The site on the TubC N-terminal docking domain-containing protein from Bacillaceae posed a mixed chemical problem: its strands exposed aromatic rings among acidic side chains, beside a loop rich in hydrogen-bonding groups. A nanobody was mutated against this surface. All structures and binding effects were model predictions, and experiments might show otherwise.

Target sequence: MICSILRQVEQYGSVLSKEGDRLKVENPGALPDLLKQQIRLHKPKLLEYFSLEEQARNSGWLVYPYGECFEKHVALYSYVFIFAEQNDTYTVWRGTWHDNSHPSKEKIIVEMVDLKTALQRAENYVKWFQK

Starting nanobody: QVQLQESGGGLVQAGGSLRLSCAASGRTSSIFYYGWFRQAPGKEREFVATIFGYAGITYYTDSVKGRFTISRDNAKNTVYLQMNSLKPDDTAVYYCAAFVDYSVDASNEGNVDYWGQGTQVTVSS

Co-folded model of the target and the binder:
Amino acid sequence: MICSILRQVEQYGSVLSKEGDRLKVENPGALPDLLKQQIRLHKPKLLEYFSLEEQARNSGWLVYPYGECFEKHVALYSYVFIFAEQNDTYTVWRGTWHDNSHPSKEKIIVEMVDLKTALQRAENYVKWFQK
Amino acid sequence: QVQLQESGGGLVQAGGSLRLSCAASGRTSSIFYYGWFRQAPGKEREFVATIFGYAGITYYTDSVKGRFTISRDNAKNTVYLQMNSLKPDDTAVYYCAAFVDYSVDASNEGNVDYWGQGTQVTVSS
Repeated sequence: MICSILRQVEQYGSVLSKEGDRLKVENPGALPDLLKQQIRLHKPKLLEYFSLEEQARNSGWLVYPYGECFEKHVALYSYVFIFAEQNDTYTVWRGTWHDNSHPSKEKIIVEMVDLKTALQRAENYVKWFQK
Repeated sequence: QVQLQESGGGLVQAGGSLRLSCAASGRTSSIFYYGWFRQAPGKEREFVATIFGYAGITYYTDSVKGRFTISRDNAKNTVYLQMNSLKPDDTAVYYCAAFVDYSVDASNEGNVDYWGQGTQVTVSS
């Protein structure tokens, strides 16, 4: 839902963002009424998403377009990824590539959780891994 | 769906350079690995290089290490292969490849989800 809304807003040449506790829509006239209704319906989730996205960026995560993936470099050859799934759930996965075309080590840290939980579990794993 | 369009192939003298481009369009955010493969006349298609992750983690086949550089421009959804110190043995059709699954081997063409049409590179002696 979240990724789909963000993708559709961009497809109509608009920008959706957070300003304080409110959503801001640039050029709202470009958006179809159905999309505007979806934005209003999901306003609390969208505000939470943008807050979490900002927290993630401030903690050193690279954020892919529409929030579809979050990426963090945690060691010379190791990266943690948060992949957006269907139904606003996320999977946290770690891959290690020691001069290879496939991960020599990999681990699913958590599957099918909300973004807040995914970020918390990912950050806890990163702290553990970097000890 | 994802579409891949290669460009930049051509004829070059040994010791020269070429830069290949692969423009990606469609649902490109689902792509985890991009790669280059090549096929010389009468030979099987072989892995050349891969780039993965948004930060651009790379891996190369041994015969091109130090001569070829794979890179990406995330804003343009374009992957590049800079080929320097070209040899006649580098003559081939070069294919751009994309992989969705993060846990596959990107050097195995059987794991490729999307292929480009290929671009010819010919290195004269």

Residues were numbered sequentially along each chain, not by an antibody scheme. Each design was compared with the parent sequence, the best obtained up to that point.

## Design 1: positions 55 and 107

With A to G at position 55 and S to R at position 107, the predicted complex was less tight than that of the parent sequence. Binder G55 kept a backbone hydrogen bond to target E71, but R107 merely rested against target S101, where serine had made a hydrogen bond. Either mutation could have been responsible.

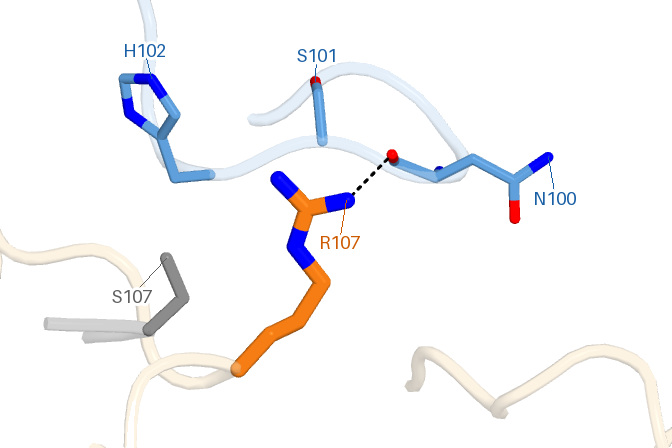
S to R at position 107, with the old side chain gray, the new one orange and target N100, S101 and H102 blue. The close-ups each come from a single predicted structure, whose polar contacts are dashed; the text counts only contacts that most of the models share.

## Design 2: position 54

The computed effect of Y to F at position 54 was negative. This CDR2 residue kept its backbone hydrogen bonds to target Y64 and E71, while its ring exchanged target P65 for L62. These contacts did not clearly explain the loss.

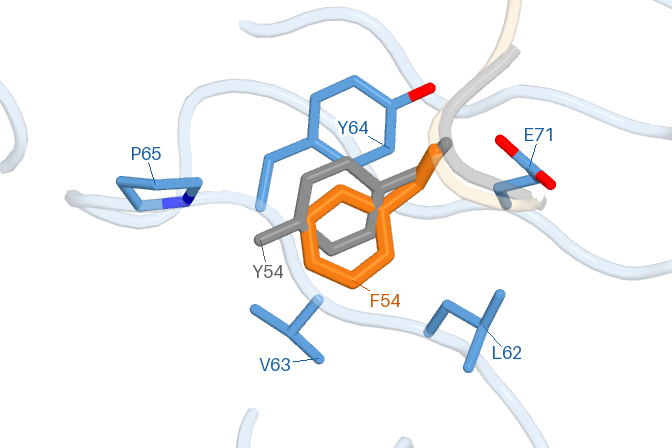
Y to F at position 54, with target L62, Y64, P65 and E71.

## Design 3: positions 30 and 57

With S to R at position 30 and I to Y at position 57, the nanobody was expected to bind more avidly. Binder residue 30 still only grazed target E68. Y57 retained contact with target Y79, added W97 and hydrogen-bonded to the backbone of W97 and D99. Both mutations were carried forward, their contributions unresolved.

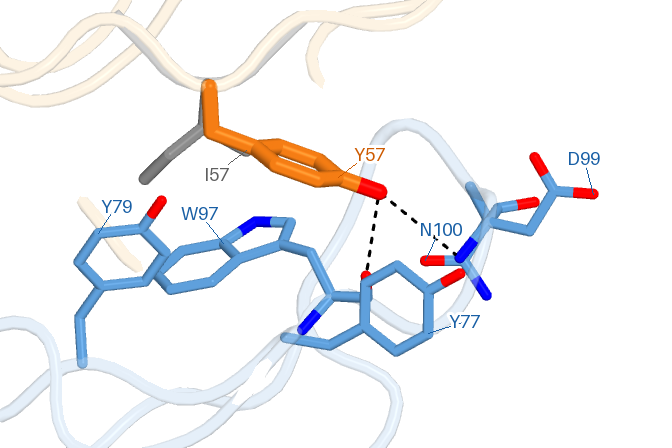
I to Y at position 57, with target Y79, W97 and D99.

## Design 4: position 52

Mutating F to Y at position 52 gave a far weaker modelled complex. The CDR2 ring stayed against target Y79 and W97 but lost F81, suggesting that a hydroxyl was poorly accommodated among these aromatics.

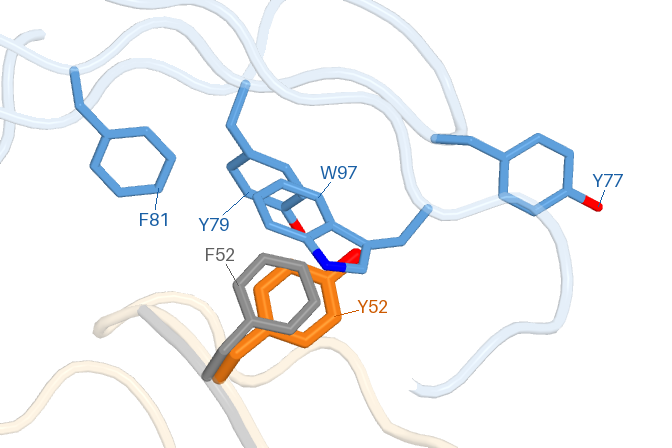
F to Y at position 52, with target Y79, F81 and W97.

## Design 5: position 53

G to K at position 53 had a positive predicted effect and was retained. Glycine had made little contact, whereas lysine formed a salt bridge with target E68. The pose shifted: binder Y54 hydrogen-bonded to E68 in place of binder S29, binder F52 reached target W93, and binder R27 no longer lay near the like-charged target R7. Better charge pairing plausibly drove the gain.

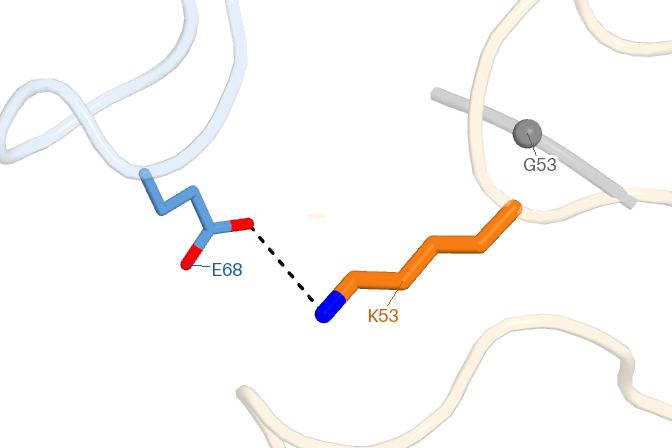
G to K at position 53, with target E68 and the old binder laid onto the new pose.

## Design 6: positions 52 and 59

The binder with F to V at position 52 and Y to N at position 59 was expected to bind far less avidly. In the parent sequence, F52 had lain against target F81, W93 and W97, and Y59 along target D99 to S101. No reliable pose emerged, so lost aromatic packing remained only a possible cause.

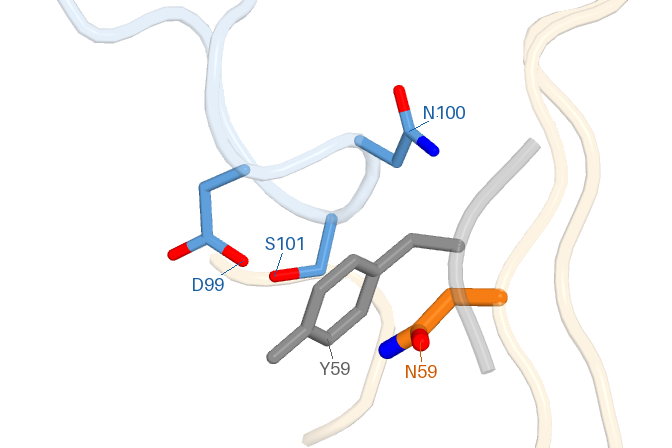
Y to N at position 59, with target D99, N100 and S101.

## Design 7: position 33

With Y to R at position 33, the predicted complex was much less tight. The CDR1 tyrosine had hydrogen-bonded to target W97. The variant could not be placed with confidence, leaving the arginine's contacts unknown.

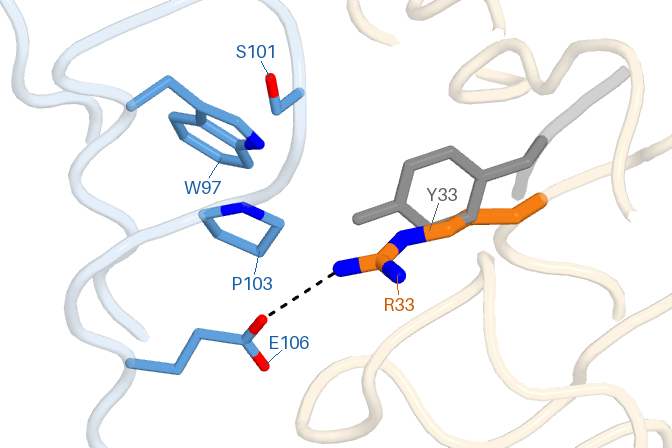
Y to R at position 33, with target W97, S101, P103 and E106.

## Design 8: positions 102 and 104

Together, Y to I at position 102 and V to T at position 104 had a negative computed effect. In CDR3, I102 still met target F83 and W93, and residue 104 remained peripheral. Binder F52 lost target W93. Isoleucine may have covered the aromatic patch less well, although neither mutation was isolated.

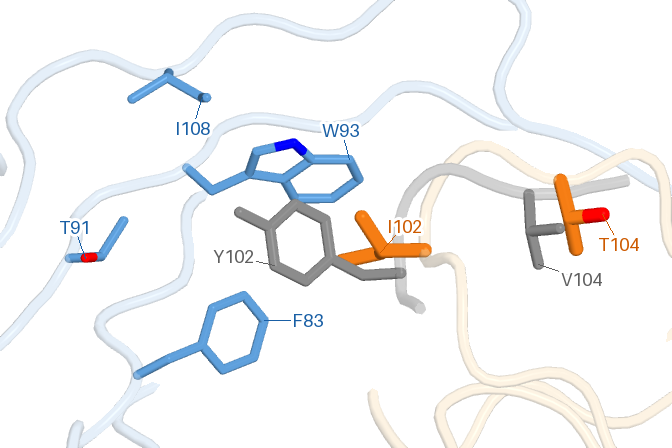
Y to I at position 102 and V to T at position 104, with target F83 and W93.

## Design 9: position 110

The binder with G to D at position 110 was expected to bind about as avidly as the parent sequence. Neither residue made steady contact with the target from this CDR3 position, and the mutation was not kept.

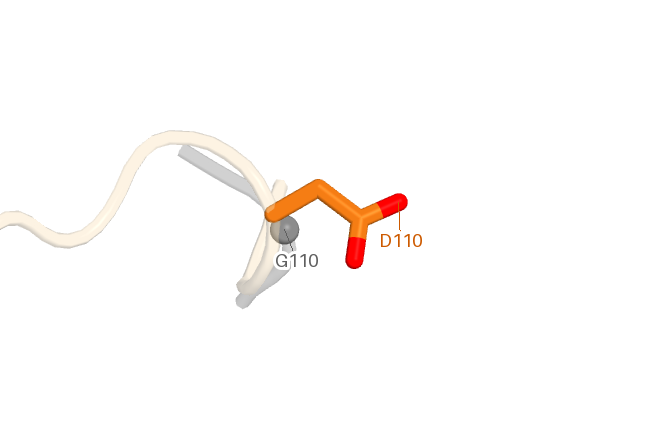
G to D at position 110, with no target residue near enough to draw.

## Design 10: position 57

Reverting Y to I at position 57 tightened the modelled complex, and the mutation was carried forward. The binder gave up hydrogen bonds to the backbone of target D99 and N100, but I57 kept target W97 and recovered Y79, which tyrosine no longer contacted. In the shifted pose, nonpolar packing apparently outweighed those bonds.

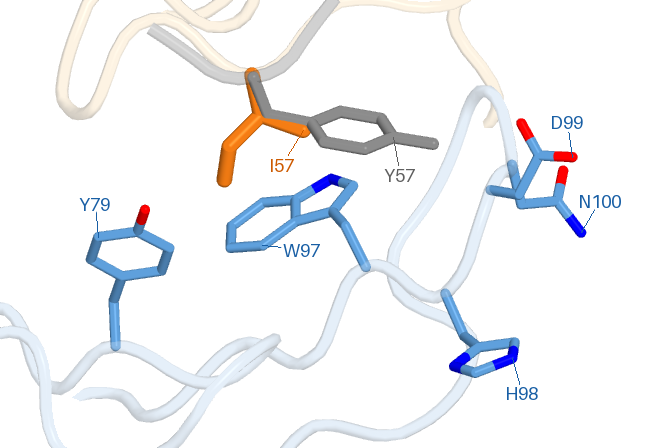
Y to I at position 57, with target Y79, W97, D99 and N100.

## Design 11: positions 54 and 57

The predicted effect of Y to F at position 54 with I to F at position 57 was strongly negative. Both residues kept their aromatic partners, but F54, lacking the hydroxyl, lost the hydrogen bond and packing with target E68. The bond from binder Y33 to target W97 also disappeared. Both polar losses may have contributed.

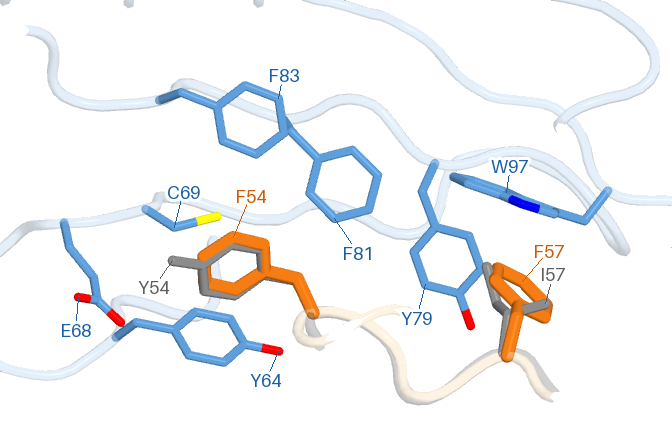
Y to F at position 54 and I to F at position 57, with target Y64, E68, Y79 and W97.

## Design 12: position 104

With V to I at position 104, the nanobody was expected to bind about as avidly as before, and the parent sequence stood. Both side chains only brushed target S101 to P103. Binder Y33 lost its hydrogen bond to target W97, here without evident cost.

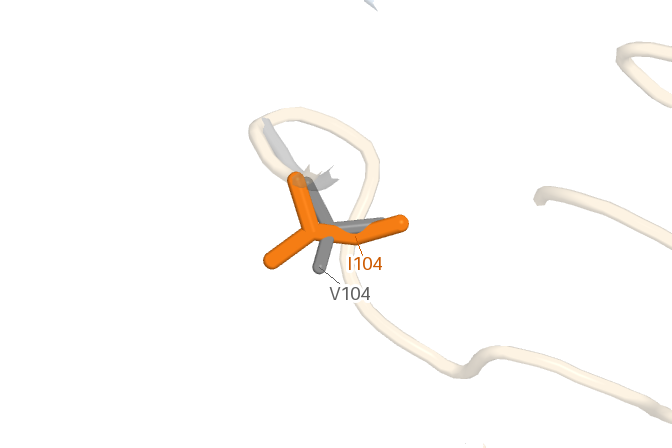
V to I at position 104, with no target residue close enough to show.

## Design 13: position 33

Mutating Y to K at position 33 gave a far weaker predicted complex. Lysine hydrogen-bonded to the backbone of target S101 instead of to W97, and binder A106 lost its own backbone bond to S101. A flexible, charged side chain may have disturbed the pairing of CDR3 with this loop.

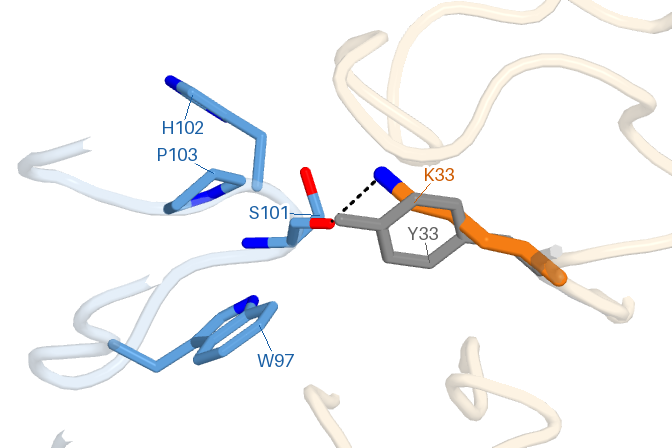
Y to K at position 33, with target W97, S101, H102 and P103.

## Design 14: positions 55 and 102

A to S at position 55 with Y to R at position 102 affected computed binding negatively. Binder S55 kept target Y79 but lost F81 and the backbone hydrogen bonds to Y64 and E71. Binder R102, like tyrosine, lay against target F83 and W93. Greater polarity at either position may have suited these rings poorly.

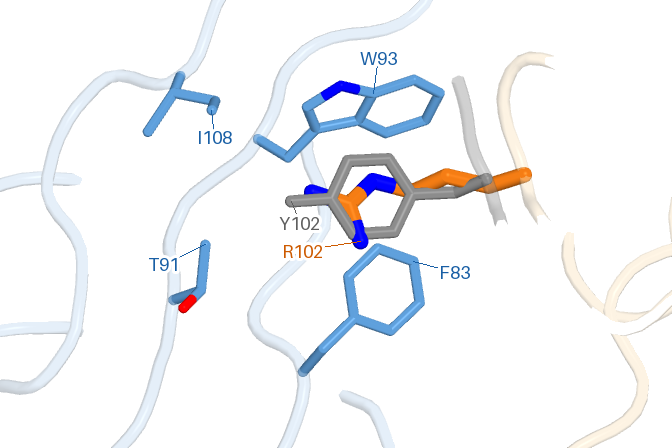
Y to R at position 102, with target F83, T91, W93 and I108.

## Design 15: position 55

The binder with A to G at position 55 alone was expected to bind less avidly. Its backbone hydrogen bonds to target Y64 and E71 survived, but contact with Y79 and F81 did not. The alanine methyl probably filled a small space beside those rings.

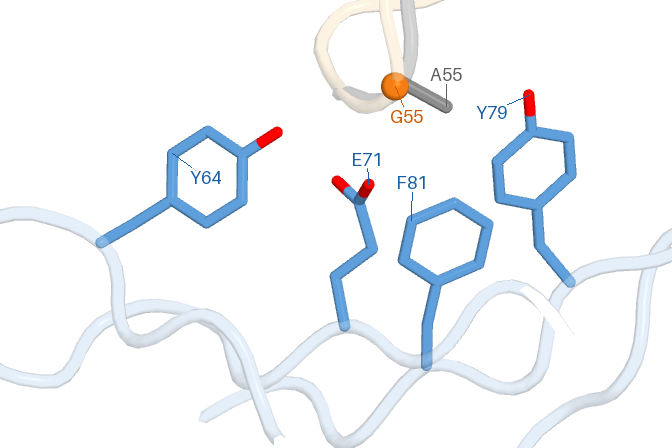
A to G at position 55, with target Y64, E71, Y79 and F81.

## Design 16: position 52

With F to I at position 52, the modelled complex was far less tight. Isoleucine retained target W97 but lost F81 and W93, apparently unable to span them as the ring had. New contacts elsewhere, including a salt bridge from binder R30 to target E85, did not compensate.

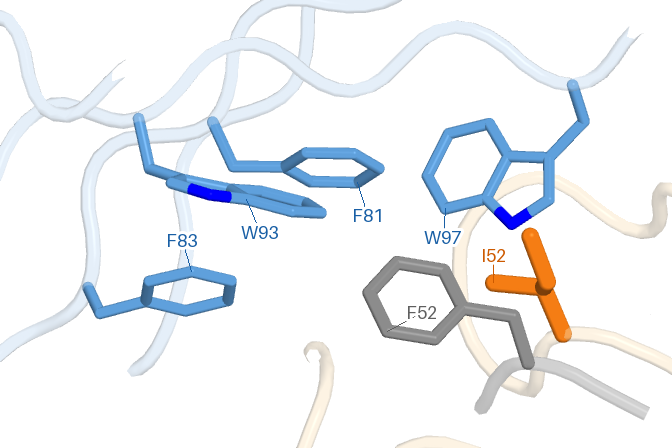
F to I at position 52, with target F81, F83, W93 and W97.

## Design 17: position 33

The predicted effect of Y to F at position 33 was negative. Removing the hydroxyl eliminated the hydrogen bond to target W97 and left only glancing contact with target S101. The penalty was smaller than with arginine or lysine, suggesting that a neutral ring also had value.

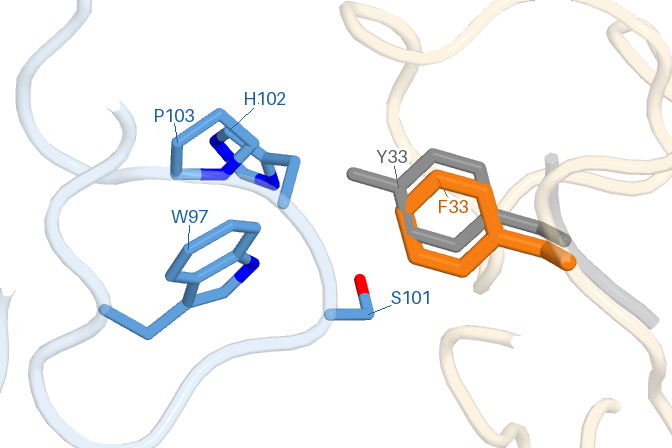
Y to F at position 33, with target W97, S101, H102 and P103.

## Design 18: position 57

With I to F at position 57 alone, the nanobody was expected to bind less avidly. F57 kept target W97 but lost Y79, and binder F52 lost target W93. The decline was milder than in design 11, implying that the mutation at position 54 had added to that loss.

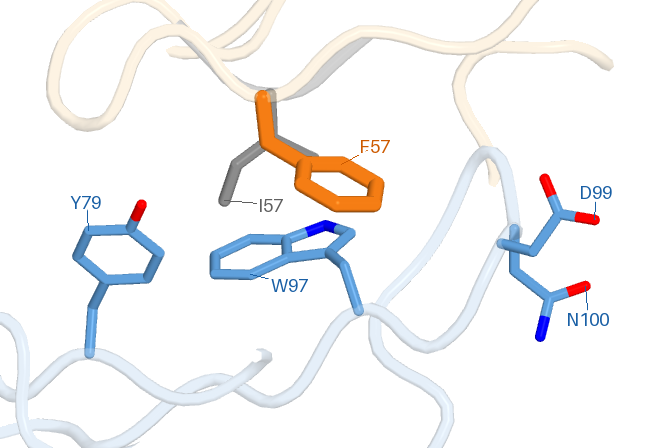
I to F at position 57, with target Y79, W97, D99 and N100.

## What the predictions favored

Design 10 was the best overall and was predicted to bind far better than the starting nanobody, with a confidently modelled interface. It carried S to R at position 30 and G to K at position 53.

Final sequence: QVQLQESGGGLVQAGGSLRLSCAASGRTSRIFYYGWFRQAPGKEREFVATIFKYAGITYYTDSVKGRFTISRDNAKNTVYLQMNSLKPDDTAVYYCAAFVDYSVDASNEGNVDYWGQGTQVTVSS

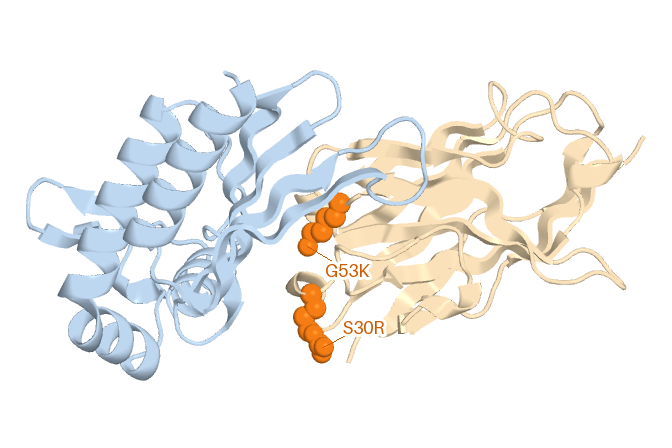
The final complex, with the target pale blue, the binder pale orange and side chains differing from the start as orange spheres.

The predictions favored a CDR2 fitted closely to the target's aromatic surface. Binder F52 spanned target F81, W93 and W97, the small A55 sat against target Y79 and F81, and the branched I57 bridged target Y79 and W97. At the acidic edge, binder K53 and Y54 offered target E68 a positive charge and a hydrogen bond.

Outside CDR2, tyrosine was preferred at binder position 33, facing target W97, and possibly at 102, against target F83 and W93. Binder D105, A106 and S107 hydrogen-bonded to target S101, and binder Y59 covered the same loop, although their individual worth, like that of binder R30, was not isolated.

The predictions disfavored an aliphatic or hydroxylated side chain at binder position 52, positive charge at 33, removal of the hydroxyl at 33 or 54, glycine at 55 and, in the final pose, an aromatic ring at 57.